The target is the PhiE125 gp8 family phage protein from Massilia eurypsychrophila.

Target sequence: MIQITSPAMEPAVSLSDARTAARANGSELDSELSIMVATLTAEAEHNTGRVIIKRTYRITLDEFPAYIEMPAWPVAEVIEVNYVGADGSPATLPSGTYRLDYSKNPIRLVLVPGATWPETSGIDAVKVDVICGHGADESATPPAFKGYVLAKIREAYTPGAVESPFVSGLLNSLRVY

Starting minibinder sequence: MISIRKKLYLEYLIYASKQIYNAIKNFNYYKDDDYDKELKSLIKMISYYSKMIKKALKLVKKE

In silico complex, binder last:
Amino acid sequence: MIQITSPAMEPAVSLSDARTAARANGSELDSELSIMVATLTAEAEHNTGRVIIKRTYRITLDEFPAYIEMPAWPVAEVIEVNYVGADGSPATLPSGTYRLDYSKNPIRLVLVPGATWPETSGIDAVKVDVICGHGADESATPPAFKGYVLAKIREAYTPGAVESPFVSGLLNSLRVY
Amino acid sequence: MISIRKKLYLEYLIYASKQIYNAIKNFNYYKDDDYDKELKSLIKMISYYSKMIKKALKLVKKE
Repeated sequence: MIQITSPAMEPAVSLSDARTAARANGSELDSELSIMVATLTAEAEHNTGRVIIKRTYRITLDEFPAYIEMPAWPVAEVIEVNYVGADGSPATLPSGTYRLDYSKNPIRLVLVPGATWPETSGIDAVKVDVICGHGADESATPPAFKGYVLAKIREAYTPGAVESPFVSGLLNSLRVY
Repeated sequence: MISIRKKLYLEYLIYASKQIYNAIKNFNYYKDDDYDKELKSLIKMISYYSKMIKKALKLVKKE
């Protein structure tokens, strides 16, 4: 089971940049621009296989598998790996026991050579807390991602405009396969 | 033909509805030690998206 335990709280593209793209007068369009930024960000995240603004996930498993797939790309940090030991006691797995395998998609949490996963007891015995995303705010957003969102906003506020294949293609370089 | 803006506002309804659905679906009803914290976070998220859905609906009507 995968839960978001701390959601992304910042926009991936600033309201200031959105205003410029829409040619807004001051804050008059802020409500609709915030909706457009959220919608376009979600669309672009889906189409690229990325999450942009950091959010925290909890992965819950019955026991340790051979490897653990990360919930999103990129992985910023594995906070903790907690488990219920065979004796029923809670424990934290030392961070030196595991590493991230970035050569896979999804990214994998794997044992270091020579290590073993501990035995567990009960159901939902393994909890992994992990942060995924490029950064905390719009300064971490890839330039091509910002370009896409801002160009789509410009189209939305340009009289007579139609959706452009060129704008839609801006995301191709960012796709995670 | 639907305007670009009206299309984006309608697509937001899909996005926001998915956020609410996933938050509820992933909520752990049986978690004892963090239950109050997780419930508070869930209510905050649902309240936020409900407010934004109202705004999007108003914008659909205006367009």

All structures and all effects on binding described here are computational predictions, not measurements.

Trial 1 makes the swap L8I in the binder's first helix, with no predicted change in binding to speak of. Leucine packs against target M36 and L40, whereas isoleucine reaches M36 and T39. The site seems to accept either aliphatic shape, and the starting design remains the running best.

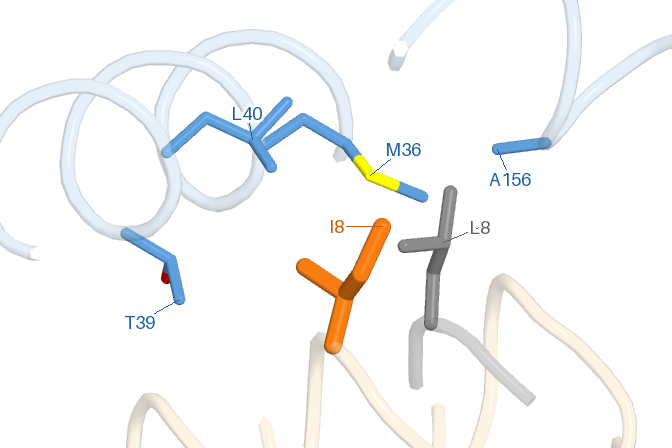
L8I near target M36, T39, L40 and A156, with the old side chain in gray, the new one in orange and the target's residues in blue. Here and below, any dashes link polar atoms that lie close in one sampled model; the text counts only contacts that most of the models share.

Trial 2, K44R in the second helix, also leaves predicted binding about level. Neither positively charged side chain holds a steady contact with the target, and the swap is not kept.

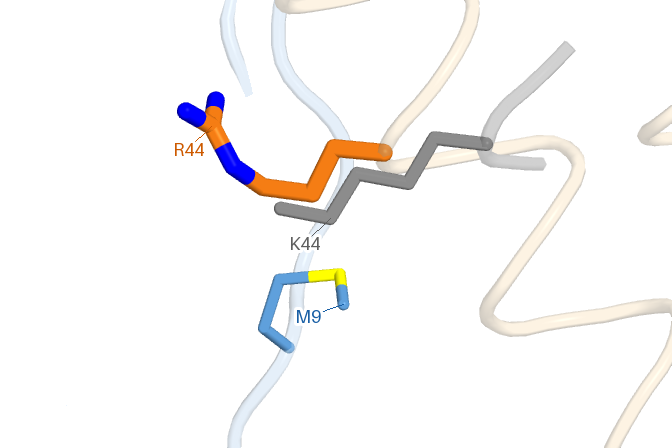
K44R beside target M9.

Trial 3 tries K44M, and the variant is expected to be a stronger binder. Where lysine had no lasting partner, methionine packs on P7 and M9 in a target loop. These nonpolar residues plausibly suit a flexible, uncharged chain better than lysine or arginine. Elsewhere, binder L8 gains a backbone hydrogen bond to target T39. This design becomes the running best.

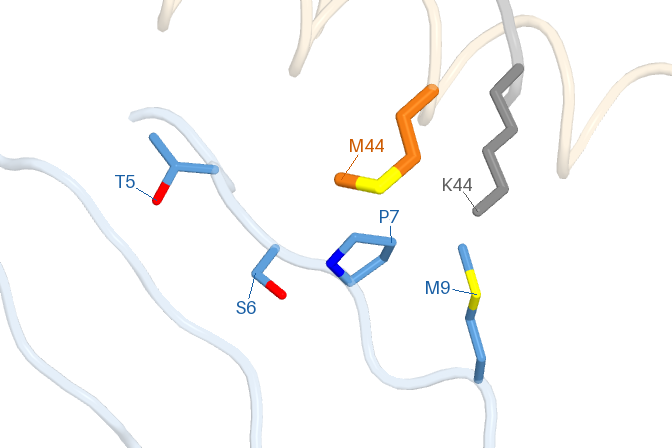
K44M with target T5, S6, P7 and M9.

In trial 4, Y12F in the first helix brings a predicted loss. Both rings lie against target I35, A38 and T39, so the local contacts do not explain why the hydroxyl matters. The bond from binder L8 to target T39 and the packing of binder M44 on target M9 disappear, which may reflect a shift in the fit. Tyrosine stays.

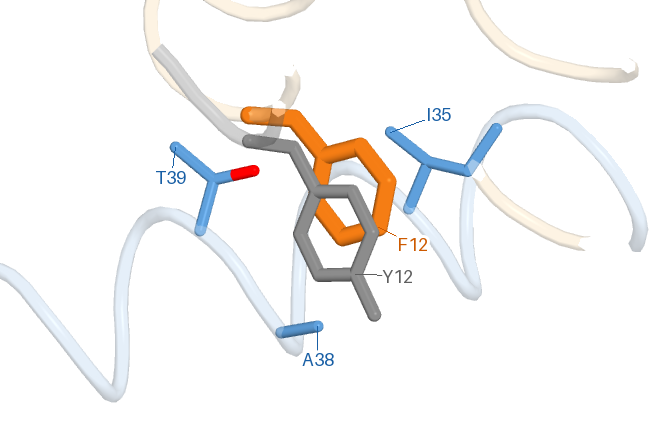
Y12F against target I35, A38 and T39.

Trial 5 combines R5K, L8E and E11A in the first helix and is expected to give a weaker binder. Binder K5 forms a salt bridge with target E32, but lacks arginine's packing on M36 and its hydrogen bond to the A156 backbone. Binder E8 gives up target L40 and brings a negative charge close to E43. Alanine at binder position 11 removes a similar repulsion from E43 while making little contact itself. No single swap can be blamed, and none is kept.

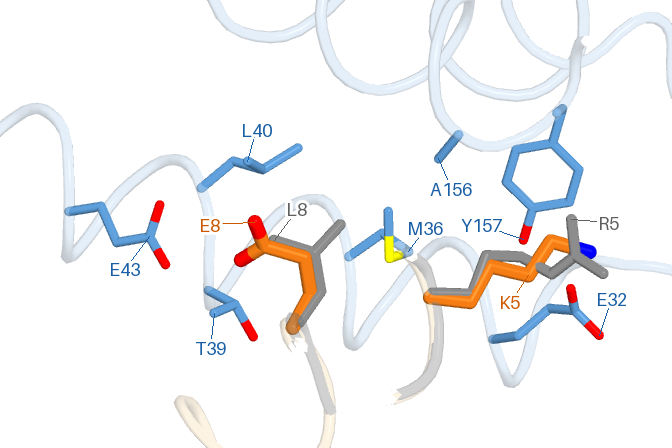
L8E and R5K among target E32, M36, T39, L40, E43, A156 and Y157.

Trial 6 introduces I4R near the start of the first helix, for a predicted gain. In the running best, isoleucine packs only on target A156. Arginine keeps that contact, extends to A161 and V162, forms a salt bridge with E155 and hydrogen-bonds to the A161 backbone. Its length and charged tip appear well matched to this acidic end of a target helix and the loop beyond. The swap is carried forward.

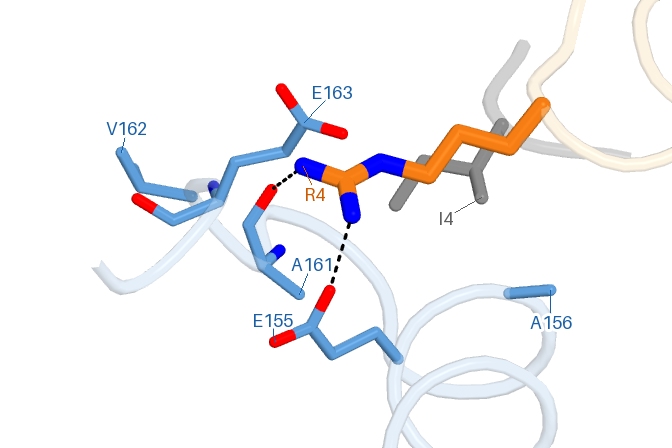
I4R with target E155, A156, A161, V162 and E163.

With K55L in the second helix, trial 7 yields a predicted loss. Leucine preserves lysine's packing on target S31 and I35 but cannot make its hydrogen bond to S34. A polar tip therefore seems useful beside these serines, and lysine is retained.

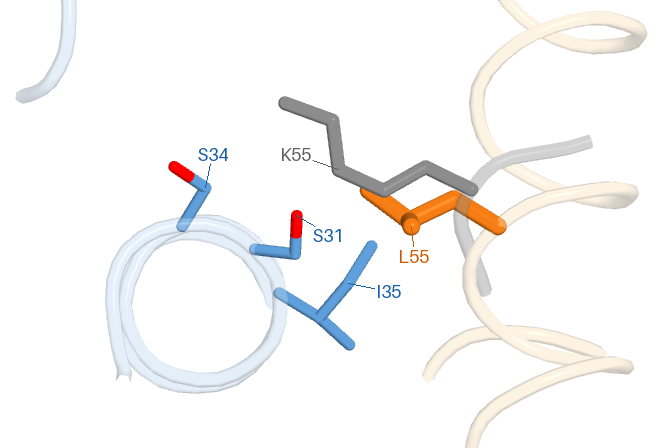
K55L next to target S31, S34 and I35.

Trial 8 shortens a second-helix side chain with E38D, and a weaker binder is expected. Glutamate forms salt bridges with R58 and K127 on the target's strands, while aspartate reaches only R58. Since the charge is the same, reach is the likely difference. The running best is unchanged.

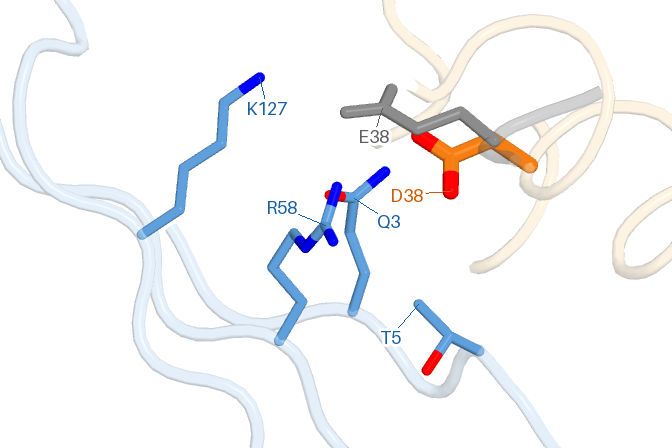
E38D near target Q3, T5, R58 and K127.

Trial 9 applies R5Q, K37N and S41M, and the predicted loss is large. In the running best, binder R5 pairs with target E32, packs on M36, A156 and Y157, and bonds to the A156 backbone. Binder K37 pairs with target D129, though it lies near the like-charged R58, and binder S41 packs on target T5 and bonds to its backbone. The variant cannot be placed reliably on the target, so its contacts are unknown and the cause is unresolved. It is discarded.

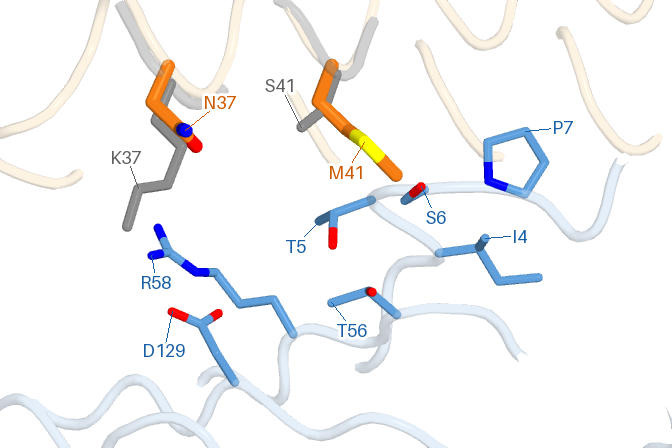
K37N and S41M laid onto the earlier design's pose, with target I4, T5, S6, P7, T56, R58 and D129.

Trial 10 places Y30K in the loop between the binder's helices and produces a predicted gain. Neither residue touches the target consistently, so the contacts offer no explanation, although an effect on the loop's shape or the binder's charge is conceivable. K30 joins the running best.

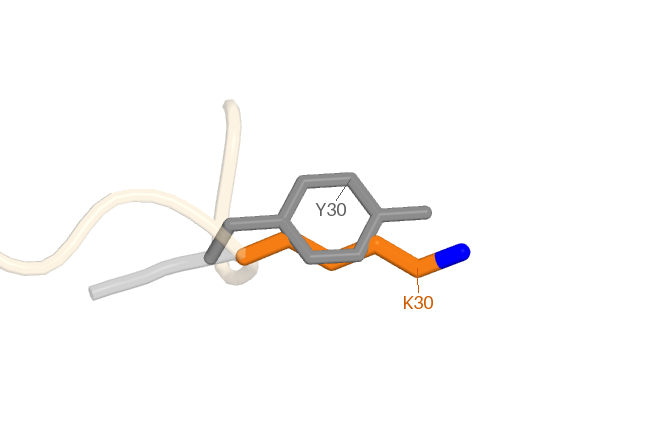
Y30K, with no target residue close enough to be drawn.

Trial 11 groups L13I, M45Q and K55L, giving what is expected to be a weaker binder. Binder position 13 has no steady target contact in either form. Binder Q45 keeps methionine's packing on target P7 and trades packing on I4 for a hydrogen bond to that residue's backbone. Binder L55 again lacks the bond to target S34. Because K55L was unfavorable alone, it is a plausible contributor, but the other effects cannot be separated. All three swaps are dropped.

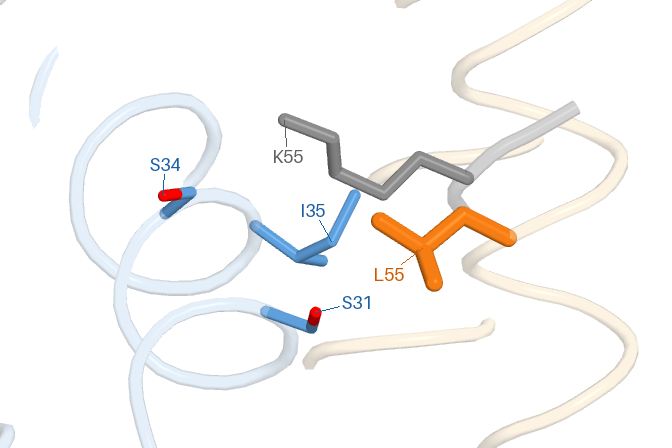
K55L with target S31, S34 and I35.

In trial 12, A56G in the second helix causes a large predicted loss. Alanine's methyl group rests on target I35, which glycine hardly reaches, and binder N26 loses its hydrogen bond to the backbone of target I2. Glycine may both leave a gap and loosen the helix. Alanine is kept.

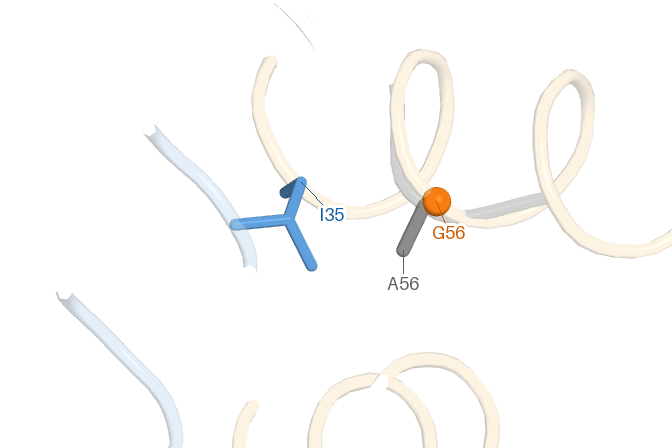
A56G beside target I35.

Trial 13 tests M1S at the binder's N-terminus, and predicted binding is essentially unchanged. Serine makes a backbone-to-backbone hydrogen bond with target A156, where methionine had no stable contact. A bond at a presumably mobile chain end may be worth little, and the running best stands.

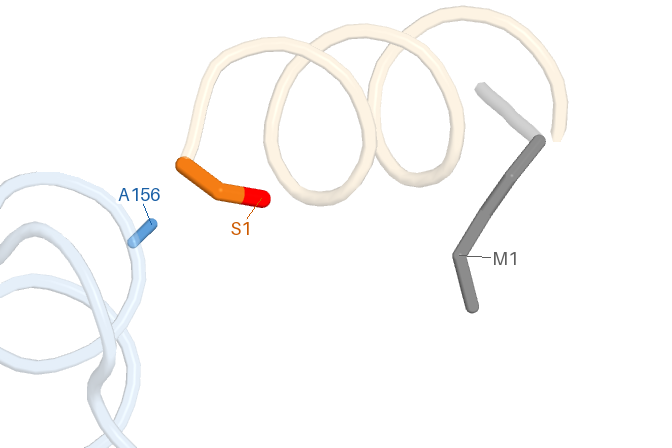
M1S near target A156, with the old binder laid onto the new pose.

The swap in trial 14 is L59V, late in the second helix, and a much weaker binder is expected. Leucine packs on target E32 and I35, while the shorter valine touches S31 and E32 and misses I35. Binder R5 also loses its salt bridge to target E32, and binder N26 its bonds to target I2 and Q3. Leucine's reach may help seat the whole binder, and it remains in place.

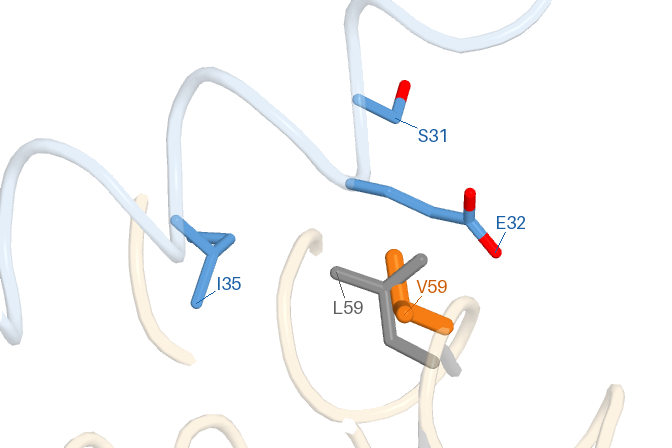
L59V with target S31, E32 and I35.

Trial 15 revisits the first helix with R4L, at a predicted loss. Leucine packs on target E155 and A156 but offers neither the salt bridge to E155 nor the backbone bond to A161. A new salt bridge from binder K7 to target E163 does not appear to compensate. As with isoleucine, nonpolar packing alone seems to serve less well here, so arginine stays.

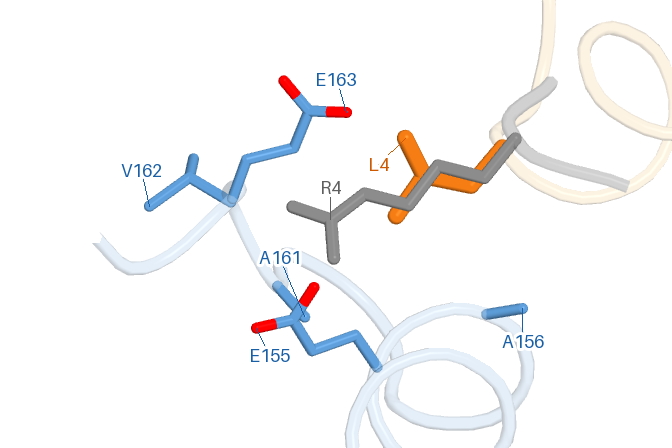
R4L among target E155, A156, A161, V162 and E163.

Trial 16 brings together M45Q, Y48H and M52N along the second helix, and the result is a predicted gain. Binder Q45 keeps methionine's packing on target I4 and P7 and adds a hydrogen bond to the I4 backbone. Binder H48 retains tyrosine's contact with target M9 but not P7, and binder N52 packs on target I35, which methionine only grazed. Binder E38 and S41 also gain hydrogen bonds to target Q3 and the I4 backbone, respectively. Better polar pairing along this strand may contribute, but no swap is isolated, and Q45 also featured in the predicted loss of trial 11. All three are carried forward.

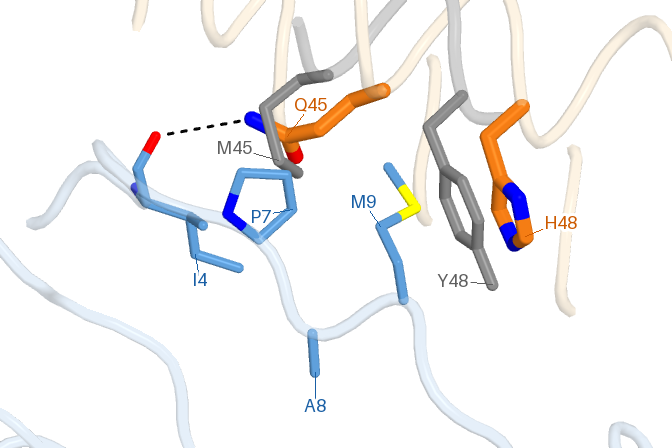
M45Q and Y48H with target I4, P7, A8 and M9.

The design from trial 16 is the best overall. It carries I4R, Y30K, K44M, M45Q, Y48H and M52N, has a confidently modelled interface, and is expected to be a much stronger binder than the starting design.

Final sequence: MISRRKKLYLEYLIYASKQIYNAIKNFNYKKDDDYDKELKSLIMQISHYSKNIKKALKLVKKE

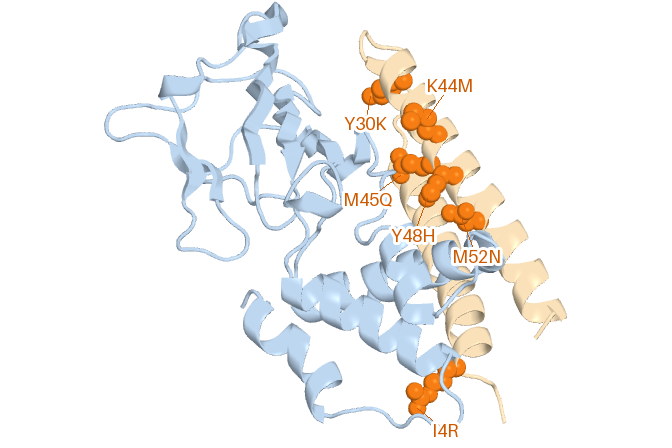
The whole final complex, with the target in pale blue, the binder in pale orange and the side chains that differ from the start as orange spheres.

For this target, the predictions favor nonpolar packing along the helix bearing I35 and M36, supplied by leucine or isoleucine at binder position 8, tyrosines at 9 and 12, alanine at 56 and leucine at 59. Beside it, they favor arginine at binder position 4, which engages target E155 and the A161 backbone, while the retained arginine at 5 bonds to the A156 backbone. On the target's strands, the preferred partners are polar: glutamate at binder position 38 for R58, and hydrogen-bonding residues at 26, 41 and 45 for the stretch from I2 to T5, though these last three were never varied alone. Methionine at binder position 44 suits target P7, and lysine is preferred at 55 and, for unclear reasons, at 30.

The predictions weigh most heavily against shrinking binder residues 56 and 59 near target I35, and against the combination of R5Q, K37N and S41M. They also disfavor aliphatic residues at binder position 4, leucine at 55, aspartate at 38, phenylalanine at 12 and, less certainly, an acidic residue at 8 facing target E43.